# Designing a nanobody against a DUF5333 protein

Target, a DUF5333 domain-containing protein from Rhodobacterales: MTSTLMTSARMSLAALLLGAPAYATTLADDAVVFDSMVQSVVVTEVVGGCPAISVNQRRMNRLTKKMMKQISRSGYSTGQIMLLRDEAYLARIAVAADEFYRANGVVEKNESALCALGKSEIAGRTPIGKLLQE

Starting nanobody: DVQLVESGGGLVQAGGSLGLSCAASGTSINKLAVGWYRQAPGKQREMVATSLPLGLTVYADSAKGRFTISRDNAKNTVYLQMNSLKPEDTAVYYCNYLPIGPGPRIVEYWGQGTQVTVSS

The site is largely helical. The nanobody's CDR2 lies against a mostly nonpolar patch that includes target Met37, Met68, Ile71 and Ile81, while framework and CDR residues surround target Arg85. Numbering is sequential along each chain, not by an antibody scheme. All structures and binding changes here are computed, not measured in the lab.

Each variant is compared with the working design, initially the starting nanobody.

## L98Y

Q: Binder Leu98, in CDR3, rests against target Arg85. What does tyrosine do here?

A: It comes out behind in the prediction. Tyr98 touches Arg85 and also target Leu90, so added contact is not enough. The rigid ring may fit less comfortably.

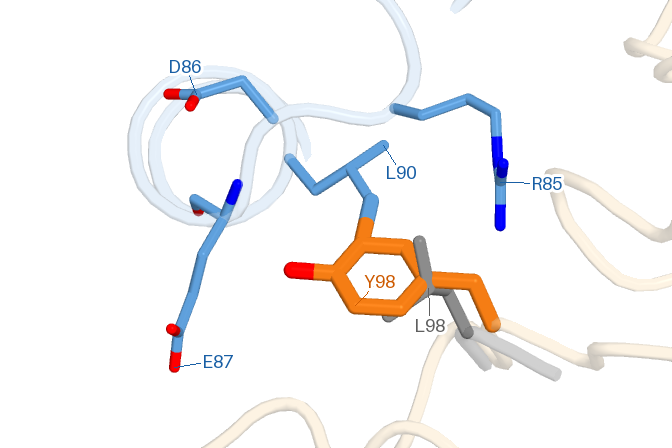
L98Y beside target Arg85 and Leu90, with the old side chain gray, the new one orange and target residues blue. Only one of the repeated predictions is pictured each time, with dashes for its possible hydrogen bonds; the text counts only contacts that most of the models share.

## L56Y

Q: Binder Leu56, in CDR2, nestles against target Met68 and Ile71. How does tyrosine fare?

A: The modelled interface deteriorates sharply, and the binder cannot be placed reliably. This nonpolar patch probably accommodates leucine better than a larger ring with a hydroxyl.

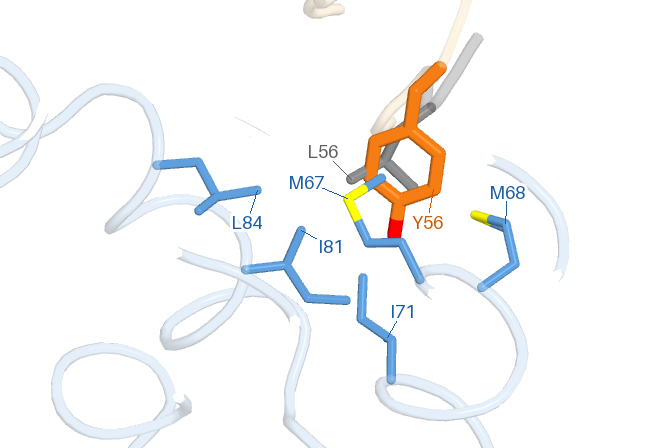
L56Y laid onto the earlier pose, near target Met68 and Ile71.

## A33Q/N96S

Q: Binder Ala33, in CDR1, touches target Arg85, and Asn96, in CDR3, hydrogen-bonds to it. What follows when they become glutamine and serine?

A: The predicted effect is negative, and the pose is uncertain. Glutamine may crowd the arginine, or serine may fall short of it; the pair cannot tell us which.

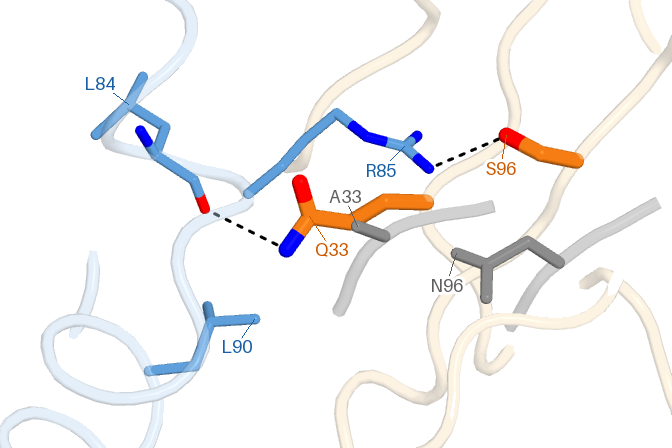
A33Q/N96S around target Arg85.

## L98E

Q: Binder Leu98 lies against the positively charged target Arg85. What happens with glutamate?

A: The variant falls far behind in the prediction, with no dependable pose. Opposite charges need suitable geometry, and a carboxylate here may simply be buried where a nonpolar side chain fits better.

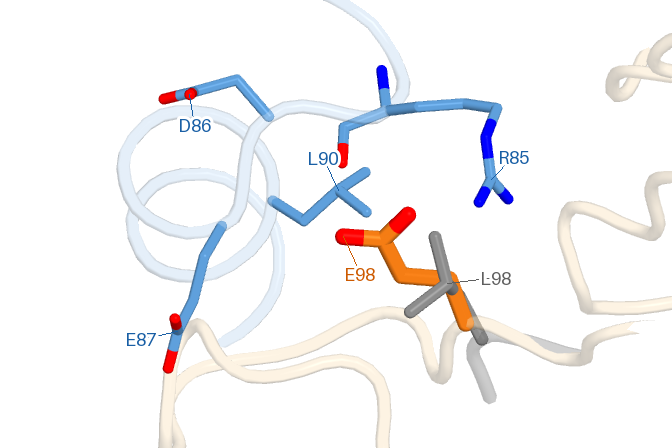
L98E superimposed on the earlier pose, near target Arg85 and Leu90.

## L54F/L98D

Q: Binder Leu54, in CDR2, sits among target Ser36, Ser40, Leu63, Thr64 and Met67, while Leu98 touches Arg85. How do phenylalanine and aspartate perform?

A: Together they are expected to reduce affinity greatly. No trustworthy pose emerges. Crowding at 54 and buried charge at 98 are both plausible, but this variant does not separate them.

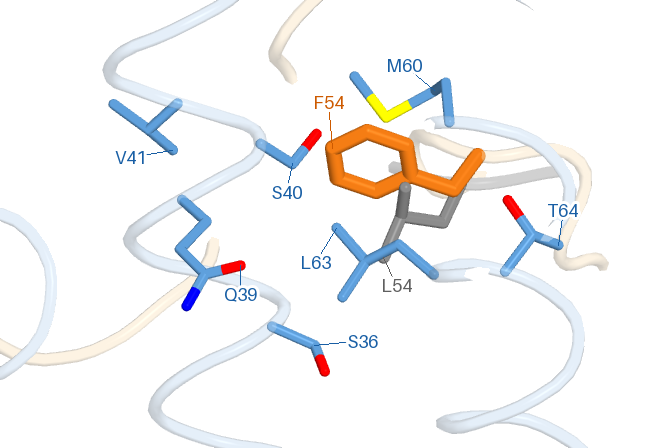
L54F laid onto the earlier pose, among target Ser36, Ser40, Leu63 and Thr64.

## N96Q

Q: Binder Asn96 hydrogen-bonds to target Arg85. What does the longer amide of glutamine do?

A: The predicted effect is strongly negative, and the binder's placement becomes unclear. Since the chemical group is unchanged, the position probably depends on precise reach.

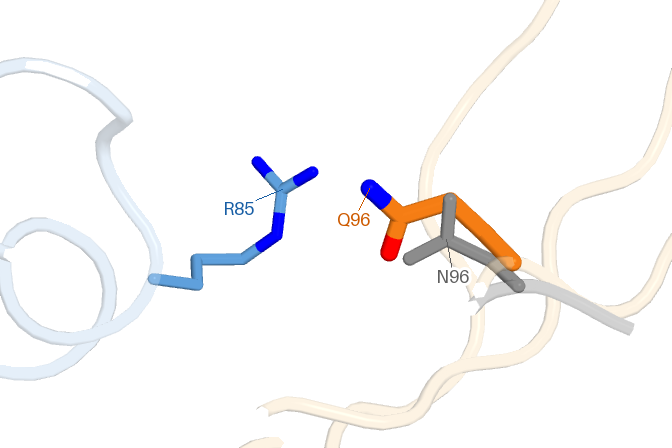
N96Q next to target Arg85.

## I100R

Q: Binder Ile100, in CDR3, makes nonpolar contact with target Val41. How does arginine compare?

A: The modelled interface improves, and I100R enters the working design. Arg100 forms salt bridges with target Glu45 and Asp98 and hydrogen-bonds to the backbone of Ala94. These gains appear to outweigh the nearby positive charge of target Lys109 and the loosened contact between binder Ala33 and target Arg85.

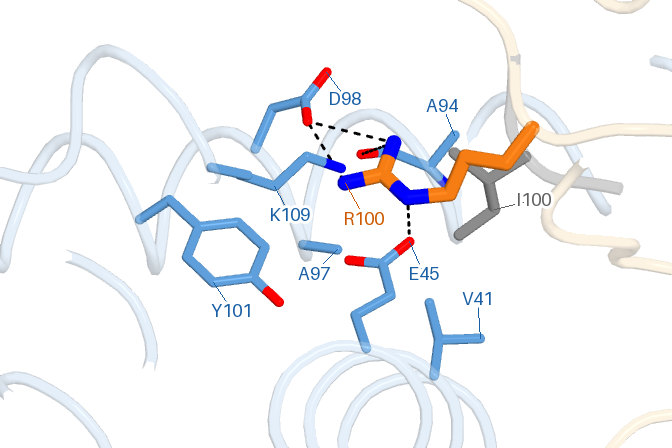
I100R with target Val41, Glu45, Ala94, Asp98 and Lys109.

## L98D

Q: Binder Leu98 now touches both target Arg85 and Leu90. What does aspartate do on its own?

A: A large drop in affinity is predicted, with no reliable pose. As with glutamate, the likely cost is exchanging nonpolar packing for a poorly accommodated charge.

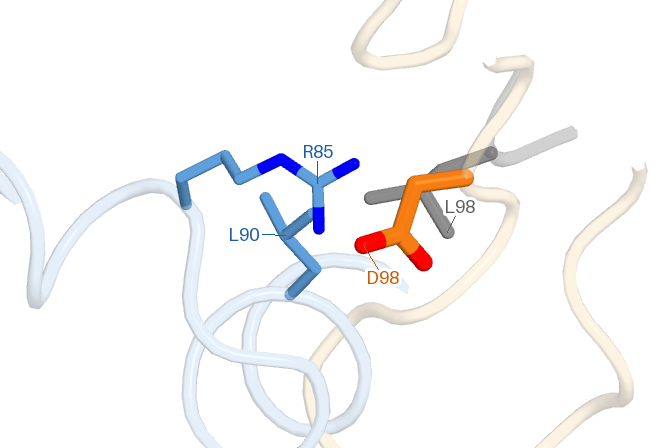
L98D overlaid on the earlier pose, beside target Arg85 and Leu90.

## P53N/R100Y

Q: Binder Pro53, in CDR2, touches target Met37, and Arg100 pairs with target Glu45 and Asp98. What do asparagine and tyrosine bring?

A: The pair comes out far behind in the prediction. Asn53 hydrogen-bonds to target Ser40, and Tyr100 lies against Val41 and Ala94. The salt bridges at 100 disappear, and binder Leu32, Thr50 and Leu54 also lose contacts. The missing charge is a likely cause, though losing proline's rigidity could contribute.

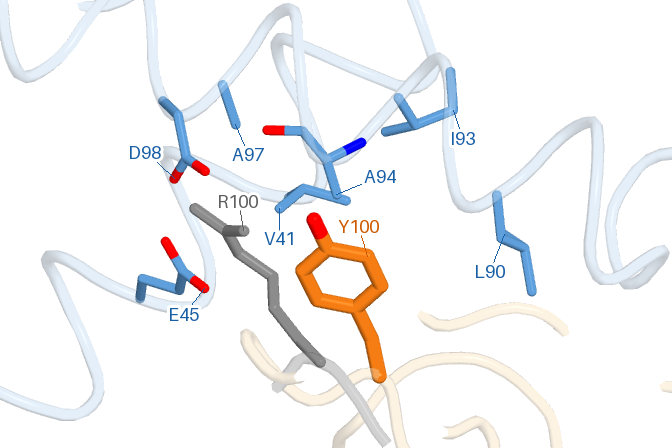
R100Y near target Val41, Glu45, Ala94 and Asp98.

## L32A/P104L

Q: Binder Leu32, in CDR1, contacts target Val41 and Leu90, while Pro104, in CDR3, only grazes target Ala91 and Val95. What results from alanine and leucine, respectively?

A: The modelled interface deteriorates badly, leaving the pose unresolved. Alanine may leave a cavity, and replacing proline may alter the loop. Neither mutation is tested alone.

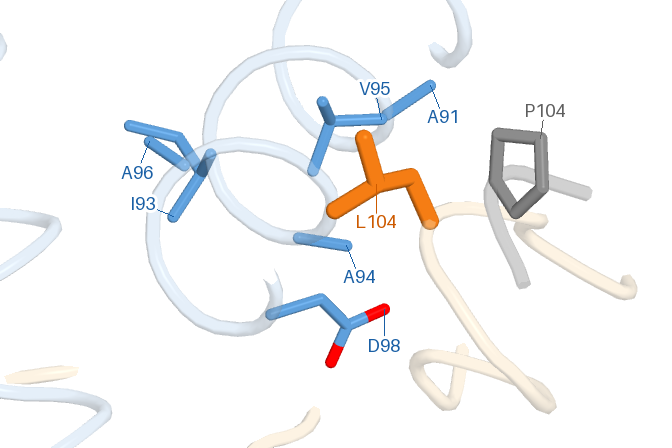
P104L laid onto the earlier pose, near target Ala91 and Val95.

## L98E with Arg100 present

Q: Binder Leu98 contacts target Arg85 and Leu90. How does glutamate fare now that the working design carries Arg100?

A: Again the predicted effect is strongly negative, without a credible pose. The same result in both backgrounds suggests that this spot disfavors an acid.

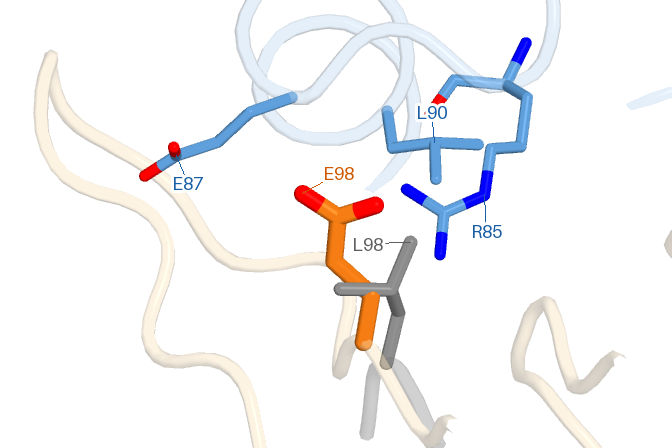
L98E superimposed on the earlier pose, beside target Arg85 and Leu90.

## R100K

Q: Binder Arg100 bonds to target Glu45, Asp98 and the Ala94 backbone. What changes with lysine, which is also positive?

A: Lysine is expected to reduce affinity. It touches Ala94 and stays near target Lys109, but makes neither the salt bridges nor the backbone bond. Arginine's longer reach and broad guanidinium group seem to matter beyond charge alone.

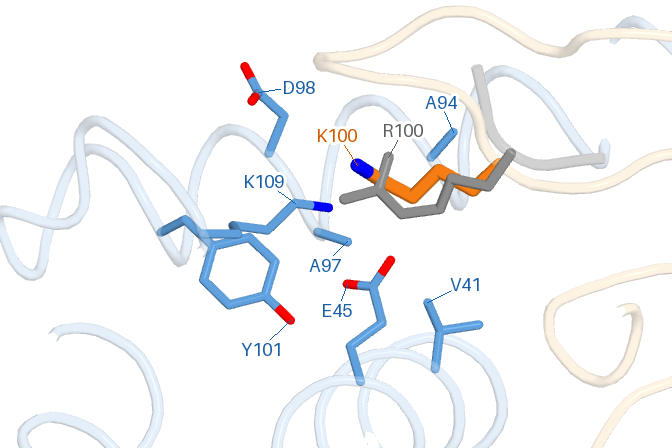
R100K among target Glu45, Ala94, Asp98 and Lys109.

## I106R

Q: Binder Ile106, in CDR3, leans on target Leu90 and Ala91. What is the effect of arginine?

A: Predicted affinity is essentially unchanged, and the working design keeps isoleucine. Arg106 forms a salt bridge with target Glu87 and a hydrogen bond to the Arg85 backbone. The pose shifts: binder Val58, for example, trades target Met82 for Thr78, and binder Leu32 leaves target Val41. Gains and losses appear to cancel.

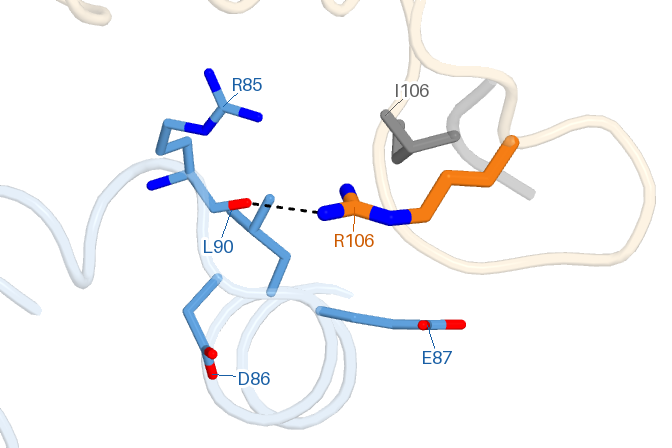
I106R near target Arg85, Glu87 and Leu90, with the old binder laid onto the new pose.

## R100Y

Q: Binder Arg100 pairs with target Glu45 and Asp98. What does tyrosine do when binder Pro53 is left in place?

A: It lands far behind in the prediction. Tyr100 touches target Val41 and Glu45 but cannot form salt bridges, and binder Ile106 loses contact with target Ala91. This mutation alone could account for the P53N/R100Y result, so the effect of P53N remains unknown.

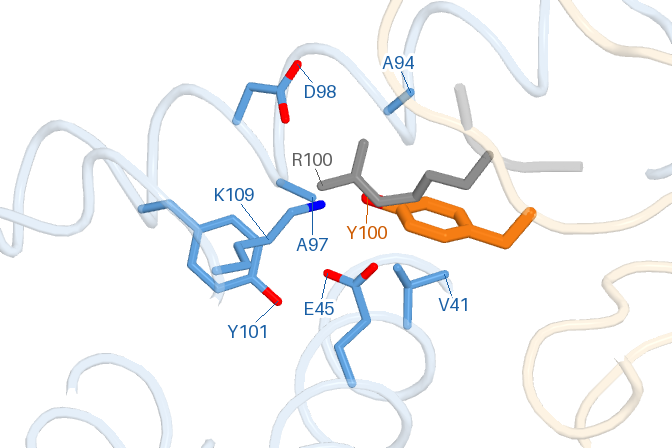
R100Y beside target Val41, Glu45 and Asp98.

## A33V

Q: In the working design, binder Ala33 only brushes target Arg85 and Leu90. How does valine perform?

A: It is expected to enhance affinity, and A33V is carried forward. Val33 settles against both residues, although binder Thr50 loses its contact with target Arg85. A modest increase in nonpolar bulk probably fills spare room.

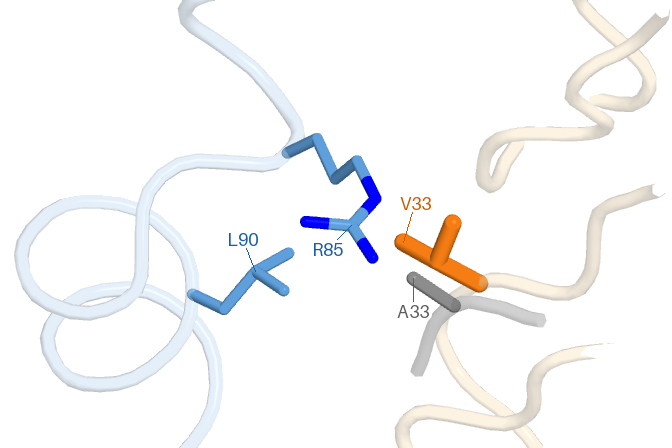
A33V next to target Arg85 and Leu90.

## R100N

Q: Binder Arg100 reaches target Glu45, Asp98 and Ala94. What happens with asparagine?

A: The modelled interface deteriorates severely, and no pose is well supported. A short, neutral amide presumably cannot stand in for arginine's reach and charge.

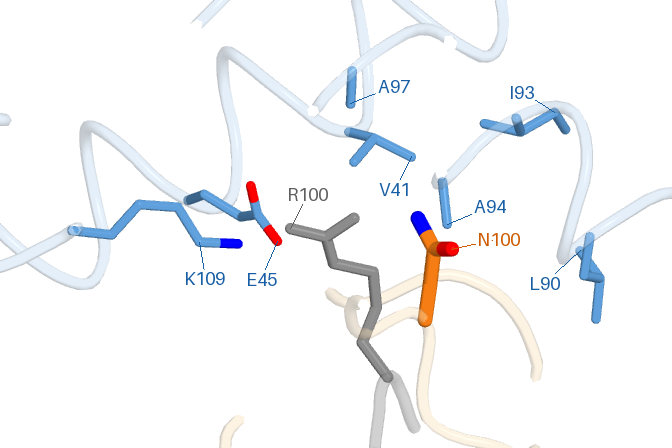
R100N near target Glu45, Ala94 and Lys109.

## K31A/L98M

Q: Binder Lys31, in CDR1, has no consistent target contact, while Leu98 touches target Arg85 and Leu90. What do alanine and methionine do?

A: The predicted effect is positive, and both mutations join the working design. Ala31 still has no regular partner, and Met98 touches the same residues as leucine, so the contacts do not explain the gain. Methionine's flexibility or the removal of lysine's charge might help, but neither can be credited separately.

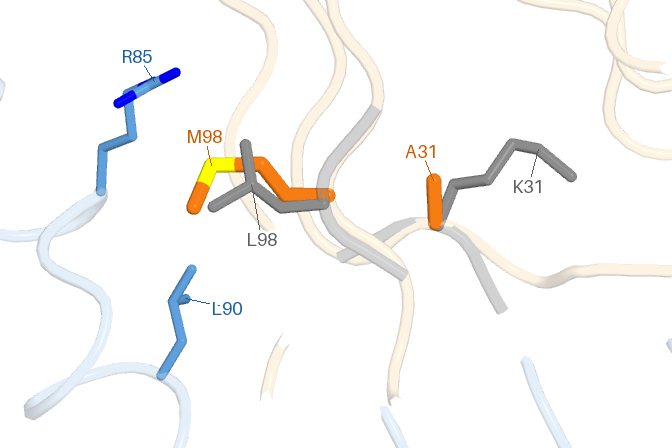
K31A/L98M, shown with target Arg85 and Leu90.

## What this target wants from a binder

The best design carries K31A/A33V/L98M/I100R. It comes out far ahead of the start in the prediction, with a confidently modelled interface.

Final nanobody: DVQLVESGGGLVQAGGSLGLSCAASGTSINALVVGWYRQAPGKQREMVATSLPLGLTVYADSAKGRFTISRDNAKNTVYLQMNSLKPEDTAVYYCNYMPRGPGPRIVEYWGQGTQVTVSS

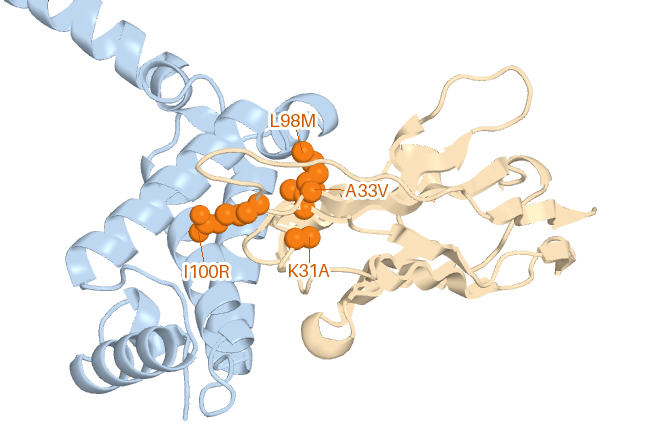
The whole final complex, with the target pale blue, the binder pale orange and side chains that differ from the start as orange spheres.

Around target Arg85, the predictions favor a mix of polar partners and nonpolar packing. Binder Tyr37 and Asn96 hydrogen-bond to it, and Glu108 supplies a salt bridge; of these, only Asn96 is varied. Binder Val33 and a nonaromatic, nonpolar residue at 98, methionine or leucine, cover both Arg85 and target Leu90.

At binder position 100, the predictions favor arginine, which links target Glu45, Asp98 and the Ala94 backbone as no tested alternative does.

Much of the remaining interface is nonpolar. Binder Leu54 and Leu56 occupy the patch around target Met37, Leu63, Met67, Met68 and Ile71, while binder Leu32 and Ile106 meet target Leu90. Position 106 also tolerates arginine, without predicted gain.

The predictions argue against acids or tyrosine at binder position 98, tyrosine at 56, glutamine at 96, and lysine, tyrosine or asparagine at 100. Mutations at 32, 53, 54 and 104 appear only in pairs, so their individual effects remain open.